Q: The target is a barstar domain-containing protein from Carnobacteriaceae, with the sequence: MKNKIYYVTSKQWEFVYNNMNKDNLMYFEIDGKEIQTVHAFIDAMIETFRLPDEHRYRFTEPERINGTNWPAFRDRMTDLLWFDDWTAPICFVIKNFSQFIVETKSDREHANDSEYIRDKEYIMWNFEEVILPFWEEEIEQIVVGGEKRVFNVYCVD

The starting minibinder is: SFDDFSPEAAAILEKAQAGLKEGNPVEFIEYLFELFDEVGPDDDDDFDDIARELREALARRRR

Predicted complex (target, then binder):
Amino acid sequence: MKNKIYYVTSKQWEFVYNNMNKDNLMYFEIDGKEIQTVHAFIDAMIETFRLPDEHRYRFTEPERINGTNWPAFRDRMTDLLWFDDWTAPICFVIKNFSQFIVETKSDREHANDSEYIRDKEYIMWNFEEVILPFWEEEIEQIVVGGEKRVFNVYCVD
Amino acid sequence: SFDDFSPEAAAILEKAQAGLKEGNPVEFIEYLFELFDEVGPDDDDDFDDIARELREALARRRR
Repeated sequence: MKNKIYYVTSKQWEFVYNNMNKDNLMYFEIDGKEIQTVHAFIDAMIETFRLPDEHRYRFTEPERINGTNWPAFRDRMTDLLWFDDWTAPICFVIKNFSQFIVETKSDREHANDSEYIRDKEYIMWNFEEVILPFWEEEIEQIVVGGEKRVFNVYCVD
Repeated sequence: SFDDFSPEAAAILEKAQAGLKEGNPVEFIEYLFELFDEVGPDDDDDFDDIARELREALARRRR
């Protein structure tokens, strides 16, 4: 089994959600309509996943005033030990995904830079290339006694 | 019912039903999305008909 990001319609997701067994998974949801900046995304993730040390992600120290501490974010998303259940599958849902971070100031400023990665794409890259593979396979190599965990992301429209 | 689904769709539905019966939400979710890809179009009217058929099929297996 491979941890994945799924892109699905809201009618499909509503049917699945209303018929699945919710007792055997950890469910996290953010609403893409409410999130138009990277900072708003980080704030939503801190609240939803109850990330500790939230001031390290949300408010800048002098060295971080112009950016997000992505290594710290990834470190927390590959930890999750502050939850009581360390084994349940994780189901992370981004509702209204087409409205999620449509275009940031950084995106506009770098519109003609072919090497620039749009903020929405960079967020999804963090899940696809770092967080999901960590839980799928890397944890057994890196963490003594670490066990694989299902972590899927559902981008809903 | 299964009579309204191709053999391929019926096989996927059986796997989704097994996930539901065993309390495995990950398998249920994954097989239902595979089923949606198999059984066809995504417009609202066609989906509502498919959803009704699926609810009936799932209800018959809930023992």

Where do they meet?

A: Binder helices 2 and 3 cover a helical stretch of the target, from Lys11 to Asn19, and nearby strand and loop residues such as Val8, Met20 and Tyr154. The structures are modeled, so every binding effect here is a prediction rather than a measurement.

Q: Is Pro25→Ala/Leu32→Thr/Leu58→Met predicted to bind less well than the start?

A: No, better binding is predicted, and this candidate becomes the template. In helix 2, Ala25 only grazes the target where proline rested on Asn24 and Leu25, while Thr32 keeps leucine's contacts with Phe15 and Val16. In helix 3, position 58 shifts from target Phe15 to Asn19. No single edit can take the credit.

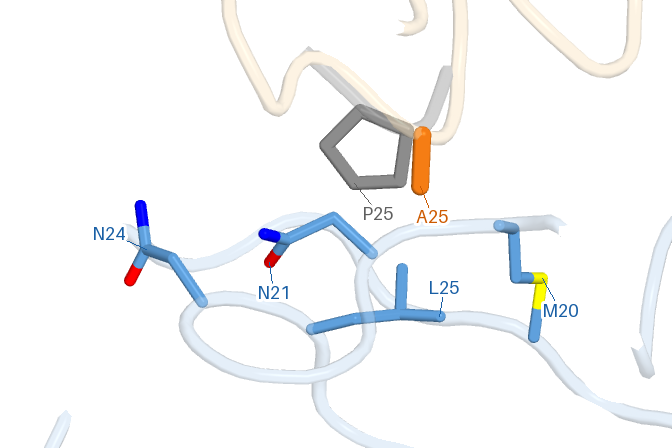
Pro25→Ala near target Met20, Asn21, Asn24 and Leu25, with the old side chain gray, the new one orange and target residues blue. In every panel, a dashed line is a polar contact in that particular model; a bond that most other predictions lack is treated as absent in the text.

Q: What is the expected affinity change for Phe47→Val?

A: A decrease. Both side chains reach target Lys11 and Gln12 from helix 3, but the smaller valine probably covers them less fully.

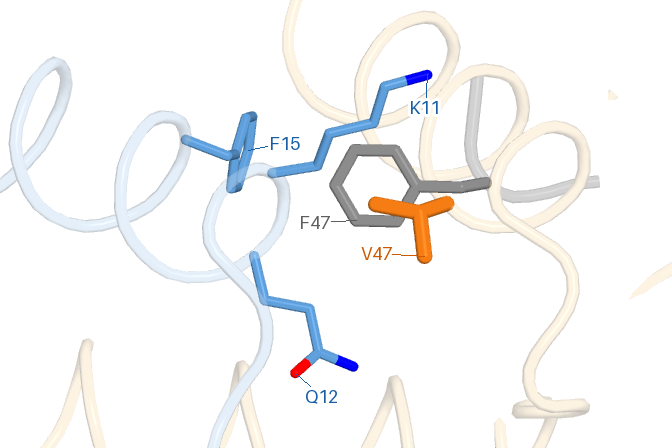
Phe47→Val with target Lys11, Gln12 and Phe15.

Q: Would swapping the template for Arg55→Lys improve predicted binding?

A: No, it is predicted to be a lateral change, so Arg55 stays. Either long, positive side chain in helix 3 lies against target Phe15.

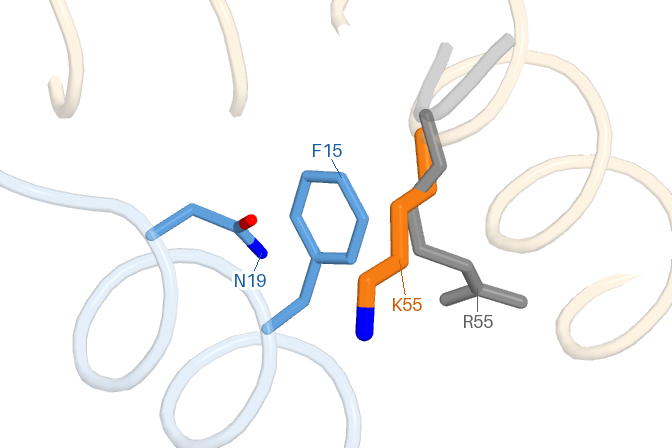
Arg55→Lys with target Phe15 and Asn19.

Q: Which direction does binding move with Ile29→Leu?

A: Downward, in the prediction. Both residues meet target Trp13, Val16, Met20 and Tyr154 from helix 2, so the contacts leave the loss unexplained. Isoleucine's branching may suit this hydrophobic patch better.

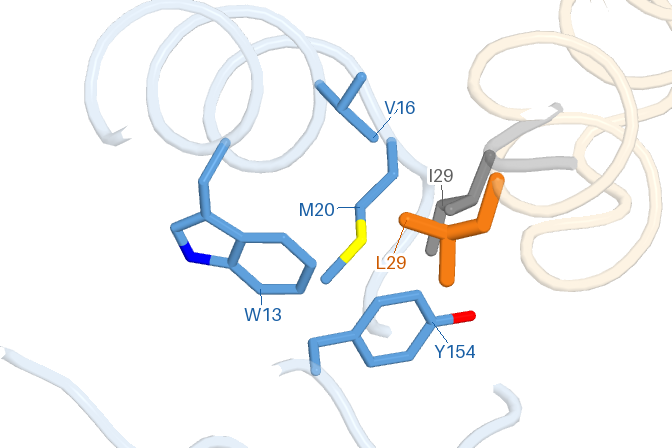
Ile29→Leu with target Trp13, Val16, Met20 and Tyr154.

Q: Does Phe33→Glu/Met58→Ile improve or worsen binding?

A: It is predicted to worsen it greatly, leaving no reliable binding arrangement. In the template, Met58 touches target Asn19, and helix 2's Phe33 nestles among Tyr6, Val8, Gln12, Trp13, Val16 and Tyr154. A charge in that largely nonpolar pocket is plausibly costly, though the edits are not separated.

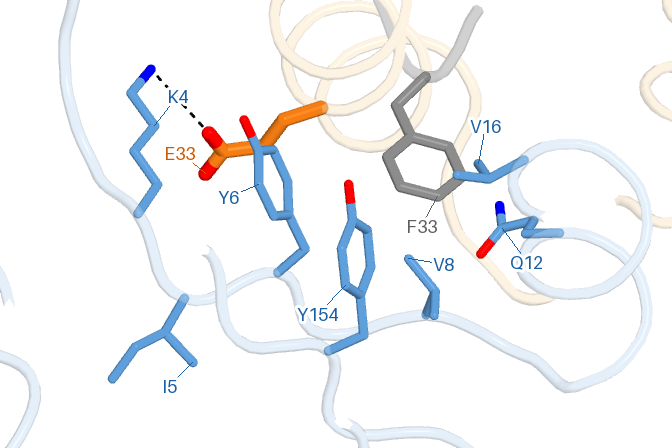
Phe33→Glu with target residues including Tyr6, Val8, Val16 and Tyr154.

Q: Is Asp44→Thr expected to bind less well than the template?

A: Yes, weaker binding is predicted. Asp44, in helix 3, forms a salt bridge with target Lys11. Uncharged threonine cannot replace it and makes no lasting contact.

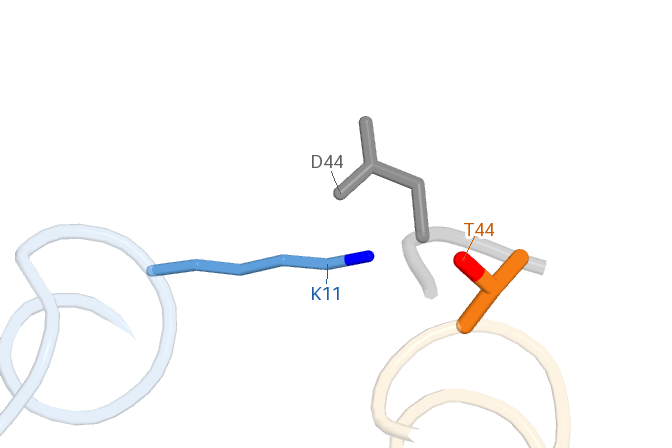
Asp44→Thr with target Lys11.

Q: What affinity change is expected for Ala25→Leu/Phe33→Met/Phe47→Met?

A: A large decrease, with the binder's placement uncertain. Flexible chains replace the rings at the Phe33 pocket and beside target Lys11, while position 25 gains bulk near target Leu25. Any of these could contribute.

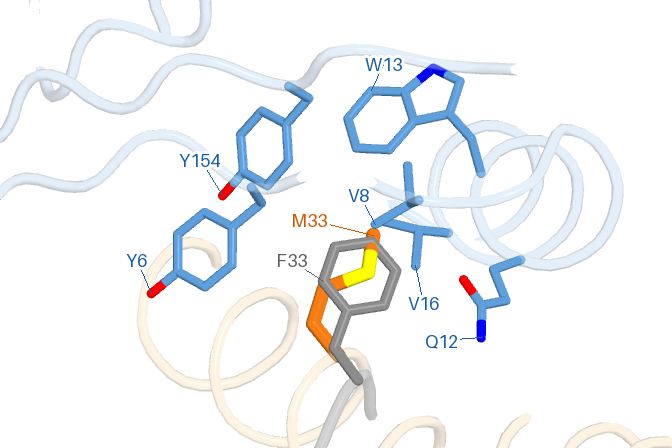
Phe33→Met with target Tyr6, Val8, Gln12, Trp13, Val16 and Tyr154.

Q: Would adopting Val26→Ala/Glu30→His improve on the template?

A: Yes, an improvement is predicted, and both helix 2 edits carry forward. Val26 sat against target Met1, Pro89 and Val150, whereas alanine only brushes that area. Glu30 hardly reached target Met1 and Tyr6, but histidine packs against both and hydrogen-bonds to Tyr6. Binder Phe47 and Ile50 also pick up target Phe15. His30 is an appealing explanation, but is not isolated.

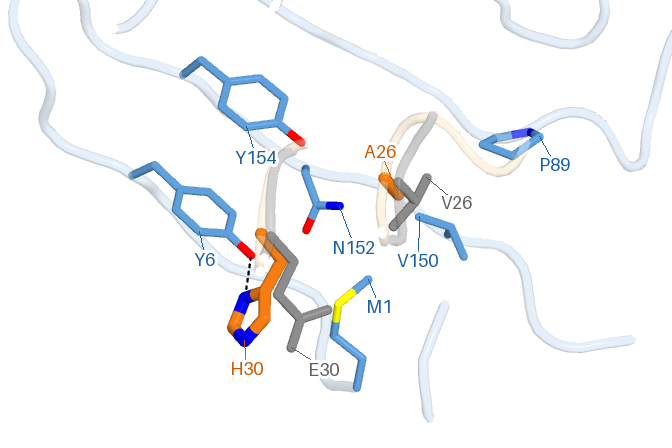
Val26→Ala/Glu30→His with target Met1, Tyr6, Pro89, Val150, Asn152 and Tyr154.

Q: Which way does binding move with Phe33→Leu?

A: Predicted binding stays flat, and the template keeps Phe33. Leucine retains target Tyr6 and Val8 but loses Gln12, Trp13, Val16 and Tyr154. The contacts do not explain why this costs so little.

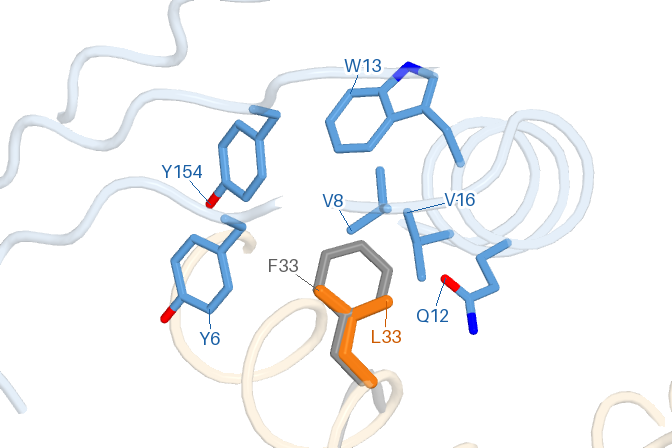
Phe33→Leu with target Tyr6, Val8, Gln12, Trp13, Val16 and Tyr154.

Q: Can you tell me whether His30→Leu/Phe33→Trp/Leu54→Gln improves or worsens binding?

A: It worsens predicted binding sharply, and no dependable complex emerges. Leu30 cannot make histidine's hydrogen bond to target Tyr6, tryptophan may crowd the pocket, and glutamine puts a polar group where helix 3 meets target Phe15. Their shares of the loss are unknown.

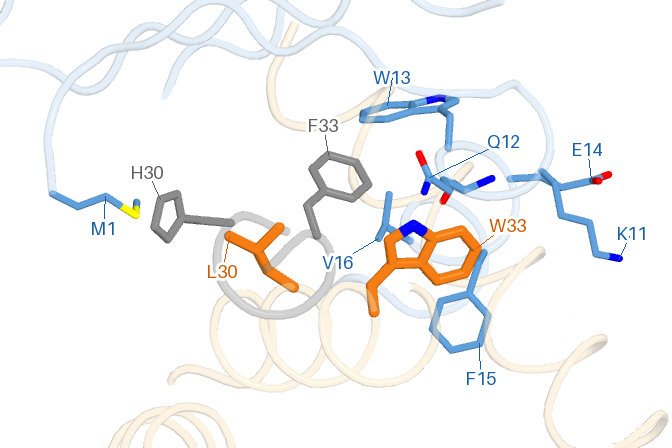
Phe33→Trp and His30→Leu, laid onto the earlier design's pose, with target residues including Met1, Gln12, Trp13 and Val16.

Q: Is weaker binding predicted for Leu54→Glu?

A: Yes, that is the prediction. Glutamate still touches target Phe15, but a carboxylate is probably a poorer partner than leucine for that ring. Binder Phe47 and Ile50 also lose Phe15, although Arg55 gains it.

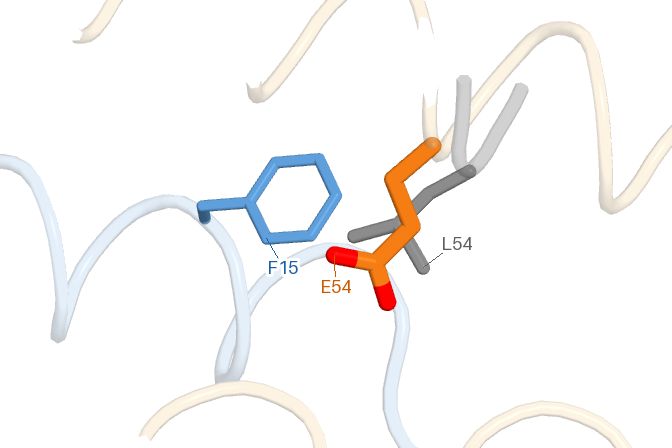
Leu54→Glu with target Phe15, the old binder laid onto the new pose.

Q: What is the expected affinity change for Asp44→Ser?

A: A decrease. The salt bridge gives way to a glancing contact with target Lys11, and binder Ile50 slips off Phe15. Together with threonine, this suggests a hydroxyl cannot stand in for the negative charge.

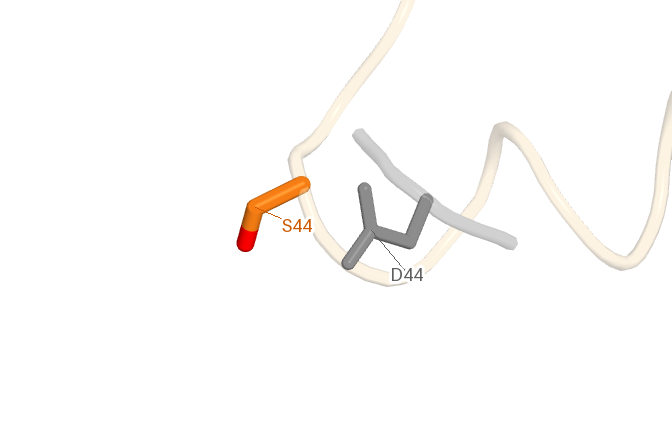
Asp44→Ser, with the old binder laid onto the new pose.

Q: Would switching to Ile50→Val improve on the template?

A: No, a setback is predicted. Isoleucine reaches target Phe15 from helix 3, while valine, a carbon shorter, apparently falls short. Binder Phe47 loses Phe15 too. Arg55 gains that contact and Asp48 forms a salt bridge with target Lys11, but these do not seem to compensate.

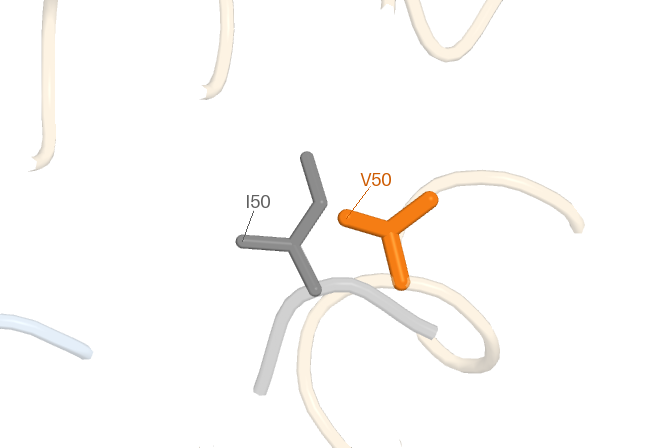
Ile50→Val, with the old binder laid onto the new pose.

Q: In which direction does Leu54→Tyr move binding?

A: Upward, by prediction, and this candidate becomes the template. The partner is still target Phe15. A broad aromatic ring may cover it better than leucine does, which also fits glutamate's poorer showing.

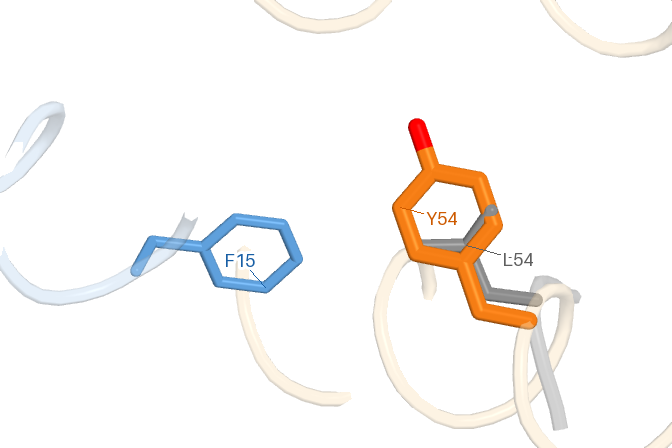
Leu54→Tyr with target Phe15.

Q: Does Leu20→Val/Glu27→Leu/Phe33→Leu help or hurt binding?

A: It is predicted to hurt badly. Position 20, in helix 1, loses its faint contact with target Asn19. In helix 2, position 27 still meets Met1, and Leu33 keeps only Tyr6, Val8 and Gln12. Binder Phe47 and Ile50 leave Phe15, and the Lys11 salt bridge passes from Asp44 to Asp48. Leu33 alone was neutral in the previous template, so the other edits or the combination may be responsible.

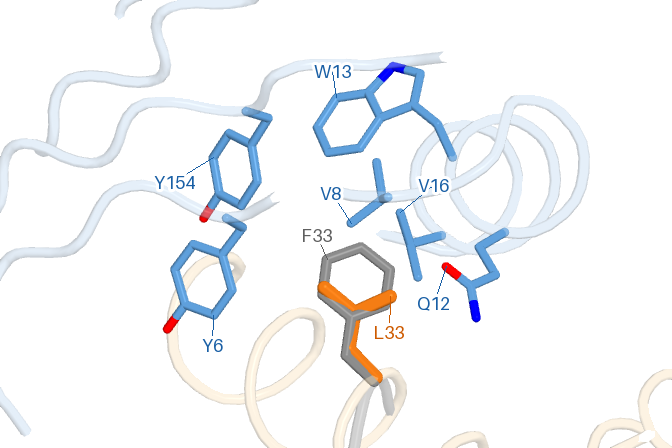
Phe33→Leu with target Tyr6, Val8, Gln12, Trp13, Val16 and Tyr154.

Q: Is Glu27→Ala/Tyr31→His/Phe47→Tyr expected to bind less well than the template?

A: No, comparable binding is predicted, and the template stands. In helix 2, Ala27 loosens the contact with target Met1, and His31 loses tyrosine's marginal one. Tyr47 meets Lys11 and Phe15 as phenylalanine does. That fits a preference for a ring there, though the edits could offset one another.

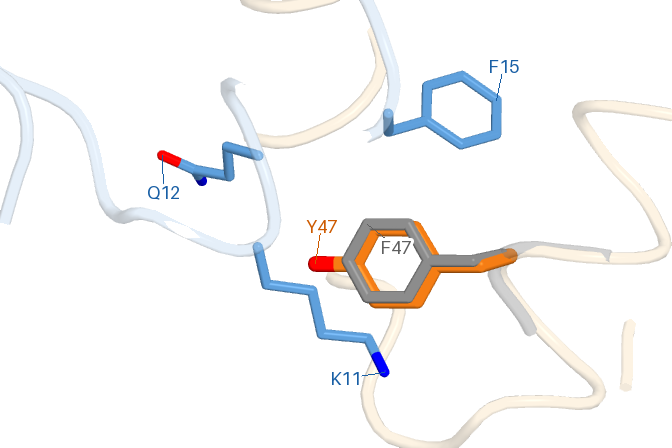
Phe47→Tyr with target Lys11, Gln12 and Phe15.

Q: Which design comes out best overall?

A: The one carrying Pro25→Ala/Val26→Ala/Glu30→His/Leu32→Thr/Leu54→Tyr/Leu58→Met. It is predicted to bind far better than the start, with a confidently modeled interface. Its sequence is: SFDDFSPEAAAILEKAQAGLKEGNAAEFIHYTFELFDEVGPDDDDDFDDIAREYREAMARRRR

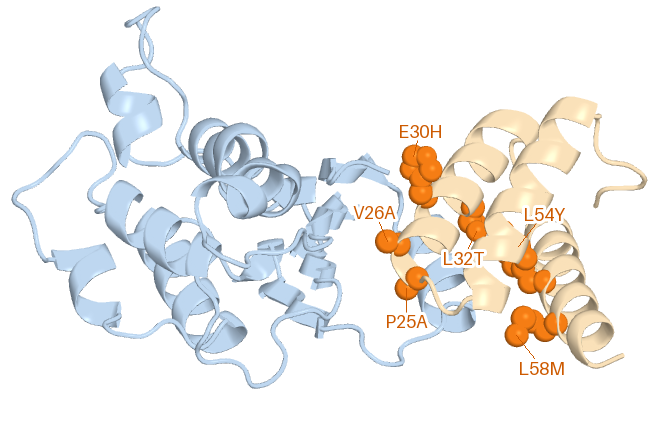
The whole final complex, with the target pale blue, the binder pale orange and side chains that differ from the start as orange spheres.

Q: What does this target want from a binder?

A: The predictions favor a hydrophobic face on helix 2, with Phe28 against target Val16, Asn19 and Met20, isoleucine at 29, and phenylalanine at 33, where leucine alone is tolerated. They also favor histidine at 30, bonding to target Tyr6, in company with alanine at 26.

Around target Phe15, joined by binder Thr32, Phe36 and Ala51, they favor an aromatic ring at 47, isoleucine's reach at 50 and tyrosine at 54. Target Lys11 appears to want a negative partner at 44, while 55 accepts arginine or lysine.

They argue against leucine at 29, valine at 47 or 50, serine or threonine at 44, and glutamate at 54. Changing Phe33 alongside other edits also calls for caution, since every such candidate is predicted to bind far worse.